A glutamate stood out on this face of the target, a DUF3343 domain-containing protein from Clostridiaceae. It sat in a loop, next to hydrophobic strand residues, and the starting antibody Fv met it with lysines from both chains.

Target sequence: MEEFYLLTFKNTHDAIGCEKLLKEKKLMLQIMPTPTSMTKSCGISIKVSKESIEEIKALINRNELSVKVIYLYIERQFTVINIDK

Starting Fv: VH: DVQLQESGPSLVKPSQTLSLTCSVTGDSITSDSISWIRKFPGNRLEYMGFVNYNGNTNYNPSLKSRISITRDTSKNQYYLDLNSVTTEDTATYYCANKKLKYWGQGTLVTVSA VL: DIVLTQSPATLSVTPGNSVSLSCRASQSIYYKLHWYQQKSHESPRLLIKYMQIRTSGIPSRFSGSGSGTDFTLSINSVETEDFGMYFCQQSNKFPYTFGGGTKLEIK

Folding the sequences together gives this model.
């Protein structure tokens, strides 16, 4: 069973900024189409590995990334991850 | 739903082999792995090991030389054997599915001379 | 082996108040932390799987959160049926391990 995190964005600018920053930090990422069930998000999403998620949460908390929602994909389902301070 | 039930002796003498059976019933469980977990006096839980549906096992290294987990697929039964027991093996023994959602009721095994 | 340290060991609370139970891992276990409740003479009951996912039938007053090594089970407005033992468990690295437990008791 595949397990990963998916980052979704309010707009394309935020998605591109995220891709750029993650590449600069040498974090593994994969661009993919946003699943159609995730309404009001831009069509670009970023898949990241579990090893990167704590660093990504820290970047979000420092306002270095603008991410709309983080999902965990596990047991063939997406579940919203709460971004706590 | 899945139902699990442990059975076996409640009293075992030191140096003997503790042998327990987990009987599994229900409509949707024949492909799952079965785990054994024990709870010591004082509320400490220990994951002992599992056997998956194809017979492959993985044992807690703390028990590796003493533990055997086997199955009989025709009976939907899973077996725990723990060799050379001491009083420190006194615990409540549970079987559960691999994800530890479905648990048996547990059976207390006392190891005493 | 990955050690899970639960704190406090005992937590006394008046029904209606909210509590948080802590579980800390000796190394990152990512999201692979699960929470169980065990009442006297009962088998453990899976409350939360994978850090934050409530198991079917678990009341919404239970929630989980975490940060890879630090995890919290929150119970909003504790009810009398919530008293008992709570254990965390990791499934990131075999052998799987449990925390030492937190006893939730009436104040």
């Amino acid at each position: 069973m595949e397990e990963f995190y998916l980052l979704t964005f309010k707009n394309t600018h935020d998605a591109i900024g995220c891709e750029k920053l993650l590449k600069e930090k040498k974090l593994m990422l994969q661009i993919m189409p946003t699943p159609t069930s995730m309404t009001k998000s831009c069509g670009i999403s970023i898949k990241v590995s579990k090893e990167s998620i704590e660093e990504i949460k820290a970047l979000i908390n420092r306002n270095e990334l603008s991410v709309k929602v983080i999902y965990l994909y596990i047991e063939r389902q997406f579940t919203v991850i709460n971004i706590d301070k | 739903d899945v139902q699990l039930q442990e059975s076996g002796p409640s009293l075992v003498k030191p140096s003997q082999t503790l042998s327990l059976t987990c009987s599994v019933t229900g409509d949707s469980i024949t492909s799952d792995s079965i785990s054994w977990i024990r709870k010591f006096p004082g509320n400490r839980l220990e994951y002992m090991g599992f056997v998956n549906y194809n017979g492959n096992t993985n044992y807690n290294p703390s028990l590796k030389s003493r533990i055997s987990i086997t199955r009989d697929t025709s009976k939907n039964q899973y077996y725990l054997d723990l060799n050379s027991v001491t009083t420190e093996d006194t615990a409540t023994y549970y079987c559960a599915n691999k994800k530890l959602k479905y648990w048996g009721q547990g059976t207390l095994v006392t190891v005493s001379a | 082996d990955i050690v899970l340290t639960q704190s406090p060991a005992t937590l006394s609370v008046t029904p209606g108040n909210s509590v948080s139970l802590s579980c800390r891992a000796s190394q990152s276990i990512y999201y692979k932390l699960h929470w169980y409740q065990q009442k006297s003479h009962e088998s453990p009951r899976l409350l939360i799987k994978y850090m934050q996912i409530r198991t079917s039938g678990i009341p919404s007053r239970f929630s989980g959160s975490g940060s890879g090594t630090d995890f919290t089970l929150s119970i909003n407005s504790v009810e009398t049926e919530d008293f008992g033992m709570y254990f965390c468990q990791q499934s990131n690295k075999f052998p799987y391990t449990f925390g030492g437990g937190t006893k939730l008791e009436i104040k």

All structures and binding outcomes here were computed predictions, and none was measured in an assay. Binder residues carry H: or L: for the heavy or light chain, numbered sequentially along each, while target residues have no prefix. Each design was compared with the template, the best design up to that point.

## Design 1: CDR-L1 and CDR-L2

The swaps were L:Tyr31→Thr + L:Tyr50→Glu + L:Gln52→Arg. L:Tyr31 had hydrogen-bonded to Glu3 and lain against Tyr5, Lys50, Leu72 and Ile74. L:Tyr50 had covered Ile74 and Glu75, while L:Gln52 touched Ile81 and bonded to the Val80 backbone.

The combination was predicted to destabilize the complex, and no reliable pose emerged. Lost aromatic packing, or a new carboxylate near Glu75, may have been responsible.

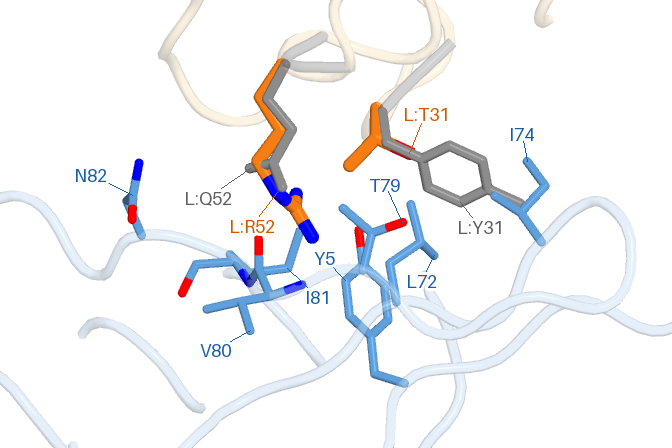
L:Tyr31→Thr and L:Gln52→Arg near Tyr5, Leu72 and Ile81, with old side chains gray, new ones orange and target residues blue. Each close-up shows one of several predicted models, with close polar atoms joined by dashes; the discussion ignores those that don't recur across predictions.

## Design 2: Arginines in CDR-L1

L:Tyr31→Arg + L:Lys32→Arg replaced the same tyrosine and its neighbor, which formed a salt bridge with Glu3 but lay near the like-charged Lys50.

The pair was predicted to destabilize the complex, leaving the pose uncertain. Extra positive charge probably suited neither Lys50 nor the hydrophobic Leu72 and Ile74.

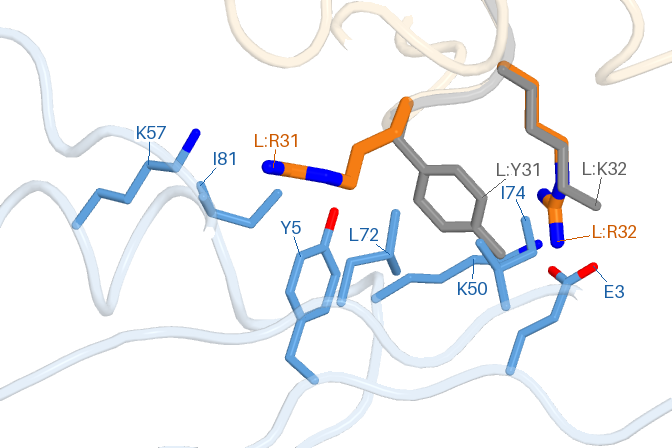
L:Tyr31→Arg and L:Lys32→Arg near Glu3, Lys50 and Leu72.

## Design 3: Lysines and an isoleucine

In L:Lys32→Arg + L:Lys49→Asn + L:Ile53→Tyr, the outgoing residues had respectively paired with Glu3, paired with Glu75 and rested on Thr79.

These swaps were predicted to destabilize the complex and yielded no dependable structure. Neutral asparagine could not have kept the salt bridge to Glu75, one plausible cause.

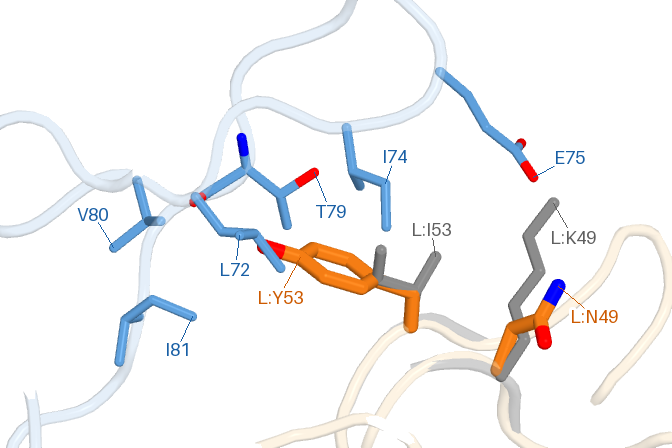
L:Ile53→Tyr and L:Lys49→Asn near Glu75 and Thr79.

## Design 4: A carboxylate in CDR-L3

L:Asn92→Glu changed a residue that only grazed Lys50.

It was predicted to stabilize the complex and became the template. L:Glu92 formed a salt bridge with Lys50, and L:Ser67 gained a hydrogen bond to Glu54. The longer, acidic side chain probably supplied a countercharge that Lys50 needed, lying so close to L:Lys32.

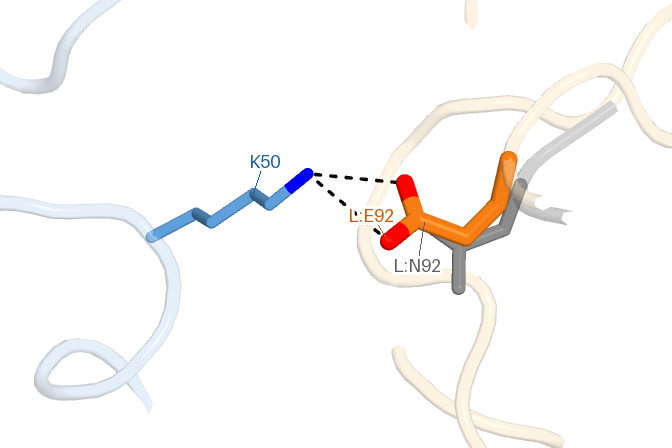
L:Asn92→Glu beside Lys50.

## Design 5: Neighboring tyrosines

L:Tyr30→Thr + L:Tyr31→Lys + L:Lys49→Arg removed the ring lying on Lys50 and Glu51 and the ring over Leu72, and altered a salt-bridge partner of Glu75.

The trio was predicted to destabilize the complex severely, with no trustworthy pose. Stripping the rings while adding positive charge near Lys50 was a likely cause.

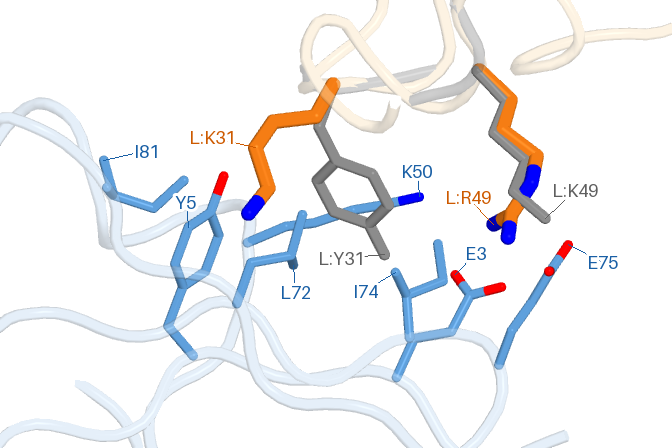
L:Tyr31→Lys and L:Lys49→Arg near Lys50, Leu72 and Glu75.

## Design 6: Amide to acid

L:Gln52→Glu replaced a side chain that, in this template, hydrogen-bonded to Thr79 and the Val80 backbone.

Predicted stability stayed about the same, and the template was kept. L:Glu52 leaned on Ile81 and bonded to the Asn82 backbone instead. L:Tyr31 lost its packing against Glu3, and L:Ser67 its bond to Glu54. Gains and losses apparently cancelled.

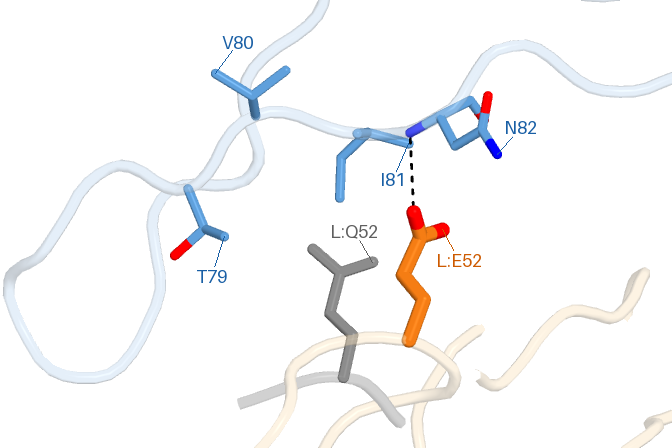
L:Gln52→Glu among Thr79, Val80, Ile81 and Asn82.

## Design 7: Small residues in both chains

H:Lys99→Ser + L:Tyr31→Gly shortened a CDR-H3 residue paired with Glu75 and deleted the side chain spanning Glu3, Tyr5 and Leu72.

This was predicted to destabilize the complex greatly, and docking was unresolved. The lost charge pair, the emptied space or a looser CDR-L1 could each have contributed.

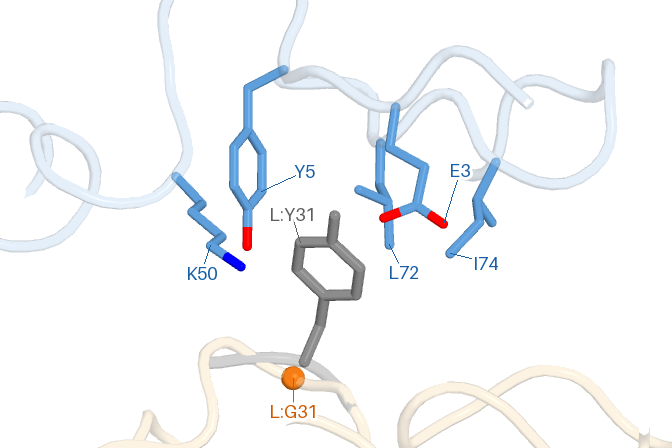
L:Tyr31→Gly near Glu3, Tyr5 and Leu72.

## Design 8: Aromatic to aliphatic

L:Tyr30→Leu exchanged the ring resting on Lys50 and Glu51.

Alone, it was predicted to destabilize the complex sharply, and no convincing pose remained. A flat ring with a polar edge probably fitted these long, charged helix side chains better than branched leucine could.

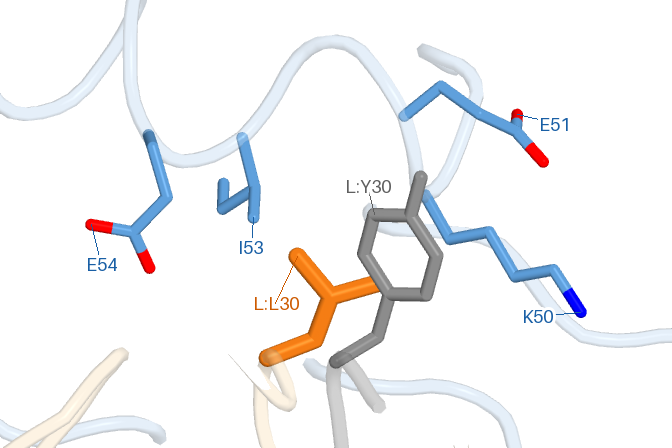
L:Tyr30→Leu beside Lys50 and Glu51.

## Design 9: Methionine and glutamate

L:Tyr31→Met + L:Gln52→Glu changed the tyrosine reaching from Glu3 to Ile74 and the glutamine bonded to Thr79 and Val80.

Together they were predicted to stabilize the complex, giving the next template. L:Met31 settled on Leu72. L:Glu52 touched Ile81, bonded to the Asn82 backbone and formed a salt bridge with Lys57, while L:Ser67 now simply rested against Glu54. Since L:Glu52 alone had made little difference, methionine tipped the balance in this background. Despite touching less than tyrosine, its flexible chain may have allowed a better seating.

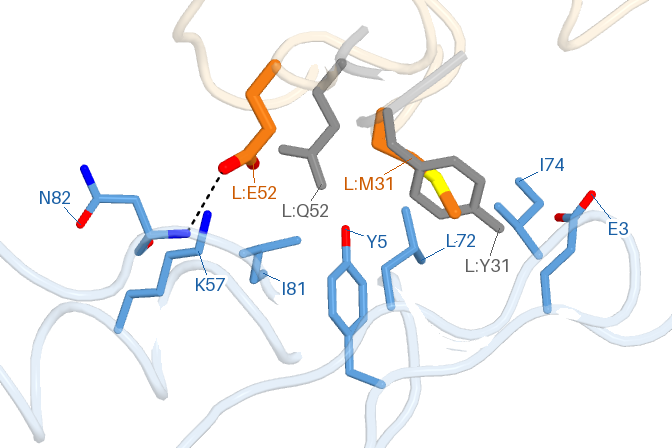
L:Tyr31→Met and L:Gln52→Glu near Lys57, Leu72, Ile81 and Asn82.

## Design 10: Leucine and glutamines

L:Met31→Leu + L:Glu52→Gln + L:Arg54→Gln altered the contact with Leu72, the partner of Lys57 and an arginine with no lasting target contact.

The set was predicted to destabilize the complex markedly, and its pose was unreliable. Glutamine had served at L:52 earlier, so leucine's branching or an indirect role of L:Arg54 may have mattered.

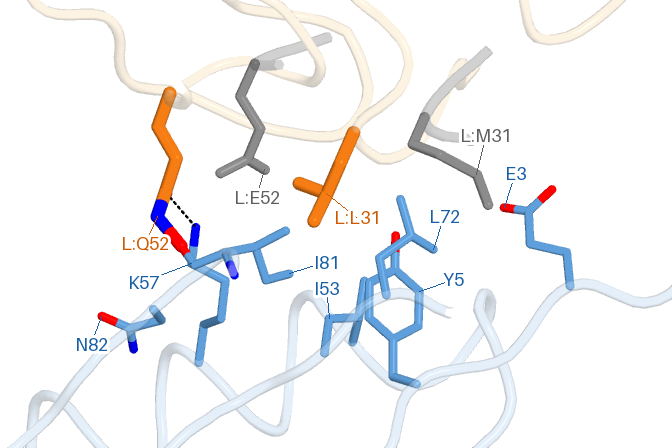
L:Met31→Leu and L:Glu52→Gln near Lys57, Leu72 and Ile81.

## Design 11: Over the strand residues

L:Met31→Phe + L:Tyr50→Lys replaced the methionine on Leu72 and a tyrosine that covered Ile74 and now also hydrogen-bonded to Glu75.

The swaps were predicted to destabilize the complex strongly, without a credible pose. Although lysine complements Glu75 in charge, it probably could not replace the ring's packing. Phenylalanine's share remained unknown.

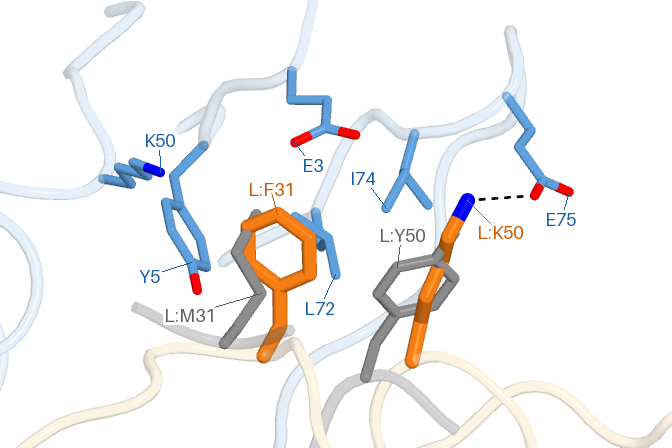
L:Met31→Phe and L:Tyr50→Lys near Leu72, Ile74 and Glu75.

## Design 12: Charged positions

L:Lys32→Arg + L:Glu52→Asp + L:Glu92→Arg changed the salt-bridge partners of Glu3, Lys57 and Lys50, respectively.

This design was predicted to destabilize the complex heavily and could not be placed with confidence. Reversing the charge at L:92 probably turned attraction to Lys50 into repulsion, and aspartate may have lacked reach.

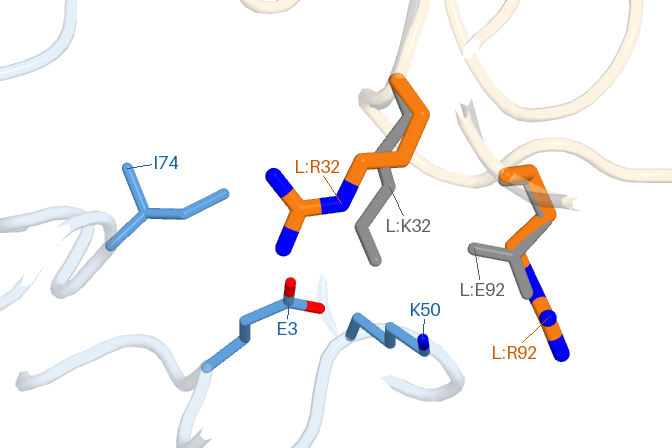
L:Lys32→Arg and L:Glu92→Arg near Glu3 and Lys50.

## Design 13: CDR-L1 and CDR-L3

L:Tyr30→His + L:Met31→Leu + L:Glu92→Tyr exchanged the ring on Lys50 and Glu51, the contact with Leu72 and the acid paired with Lys50.

The result was predicted to destabilize the complex by a wide margin, with no settled pose. Lys50 stood to lose both its tyrosine cover and its countercharge, which may explain this.

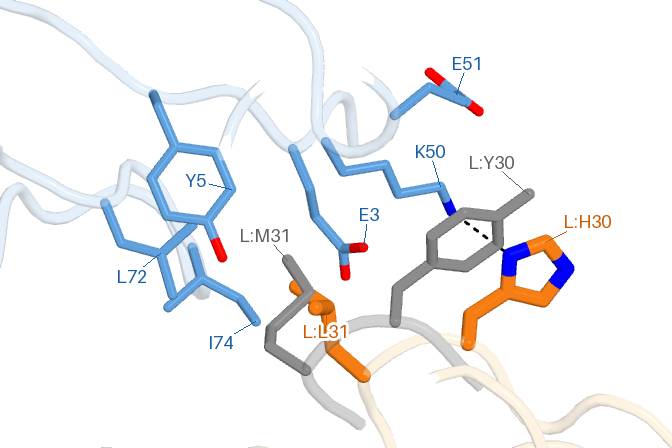
L:Met31→Leu and L:Tyr30→His near Lys50, Glu51 and Leu72.

## Design 14: The start of CDR-L2

L:Lys49→Leu + L:Tyr50→Glu replaced a framework lysine paired with Glu75 and the tyrosine bonded to it.

These changes were predicted to destabilize the complex drastically, leaving the arrangement in doubt. Glu75 presumably faced a like charge where it had found complementary partners.

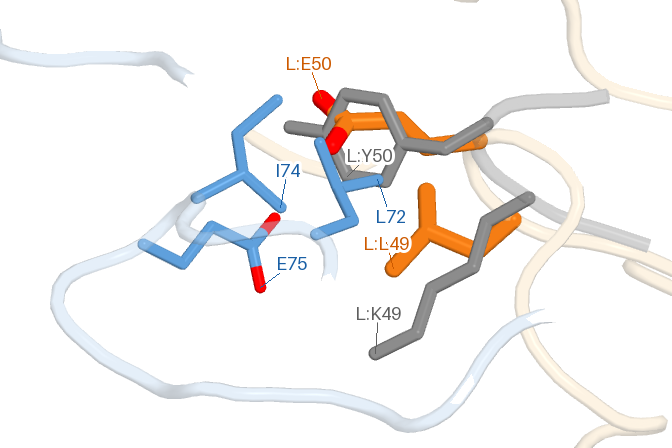
L:Tyr50→Glu and L:Lys49→Leu near Ile74 and Glu75.

## Design 15: CDR-H3, CDR-L1 and CDR-L3

The swaps were H:Lys101→Tyr + L:Lys32→His + L:Phe94→Asp. Only L:Lys32 had touched the target consistently, pairing with Glu3 while close to Lys50.

The combination was predicted to stabilize the complex and was carried forward. H:Tyr101 lay against Glu75 and hydrogen-bonded to it, L:His32 bonded to Glu3, and L:Asp94 made no persistent contact. L:Met31 gained packing on Lys50, while L:Glu52 lost its bridge to Lys57. Fuller enclosure of Glu75 and less repulsion near Lys50 were plausible reasons, though no swap was tested alone.

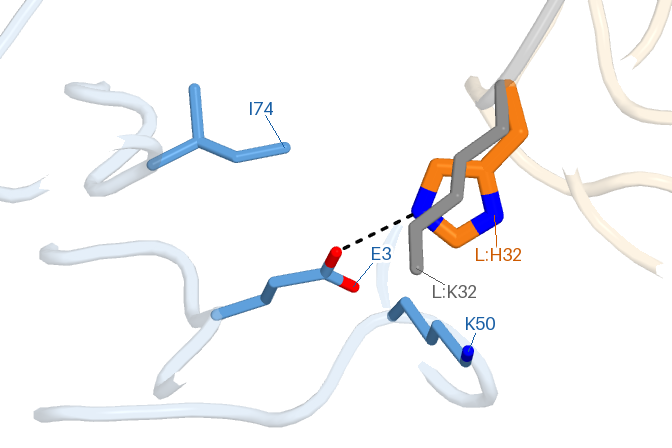
L:Lys32→His near Glu3, Lys50 and Ile74.

## Design 16: Adjacent CDR-L2 residues

L:Tyr50→Lys + L:Met51→Tyr replaced the ring on Ile74 and Glu75 and a methionine that brushed Lys57.

The pair was predicted to destabilize the complex profoundly, and no firm pose was found. As in design 11, losing L:Tyr50 was suspect, although added bulk at L:51 could also have interfered.

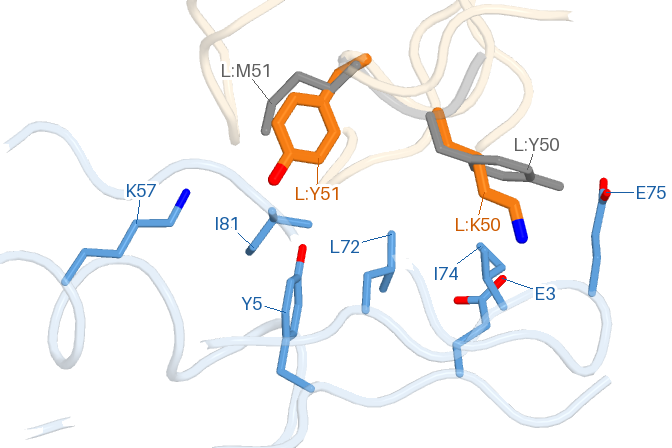
L:Tyr50→Lys and L:Met51→Tyr near Lys57, Ile74 and Glu75.

## What the predictions favored

Design 15 was best overall, carrying H:Lys101→Tyr + L:Tyr31→Met + L:Lys32→His + L:Gln52→Glu + L:Asn92→Glu + L:Phe94→Asp. It was predicted to form a far more stable complex than the starting Fv, with moderate confidence in the interface.

Final Fv: VH: DVQLQESGPSLVKPSQTLSLTCSVTGDSITSDSISWIRKFPGNRLEYMGFVNYNGNTNYNPSLKSRISITRDTSKNQYYLDLNSVTTEDTATYYCANKKLYYWGQGTLVTVSA VL: DIVLTQSPATLSVTPGNSVSLSCRASQSIYMHLHWYQQKSHESPRLLIKYMEIRTSGIPSRFSGSGSGTDFTLSINSVETEDFGMYFCQQSEKDPYTFGGGTKLEIK

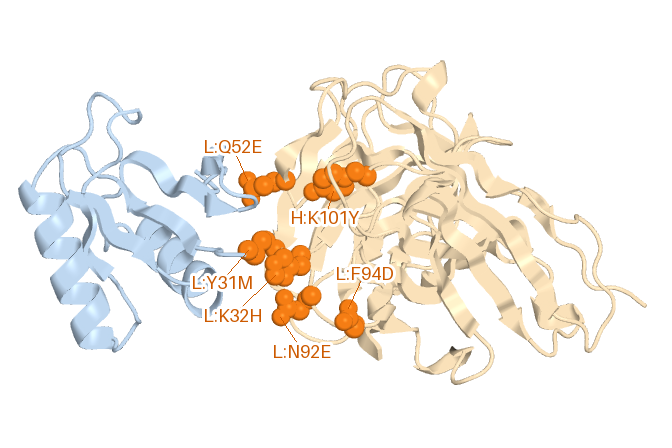
The whole final complex, with the target pale blue, the binder pale orange and side chains that differ from the start as orange spheres.

Around Glu75, the predictions favored positive charges at H:99 and L:49 and hydrogen-bonding tyrosines at H:101 and L:50, the latter also covering Ile74. Around Lys50, they favored tyrosine at L:30 and glutamate at L:92, the preferences most directly supported by single swaps. Flexible methionine at L:31 suited Leu72, histidine at L:32 offered Glu3 a hydrogen bond without a fixed positive charge, and L:Ile53 rested on Thr79. L:52 accepted glutamine or glutamate, the latter accompanying methionine in the best designs.

The predictions disfavored leucine at L:30. Combined swaps also argued, less directly, against replacing L:Tyr50 with a charged residue, removing the lysines around Glu75, shrinking L:31 or adding positive charge near Lys50.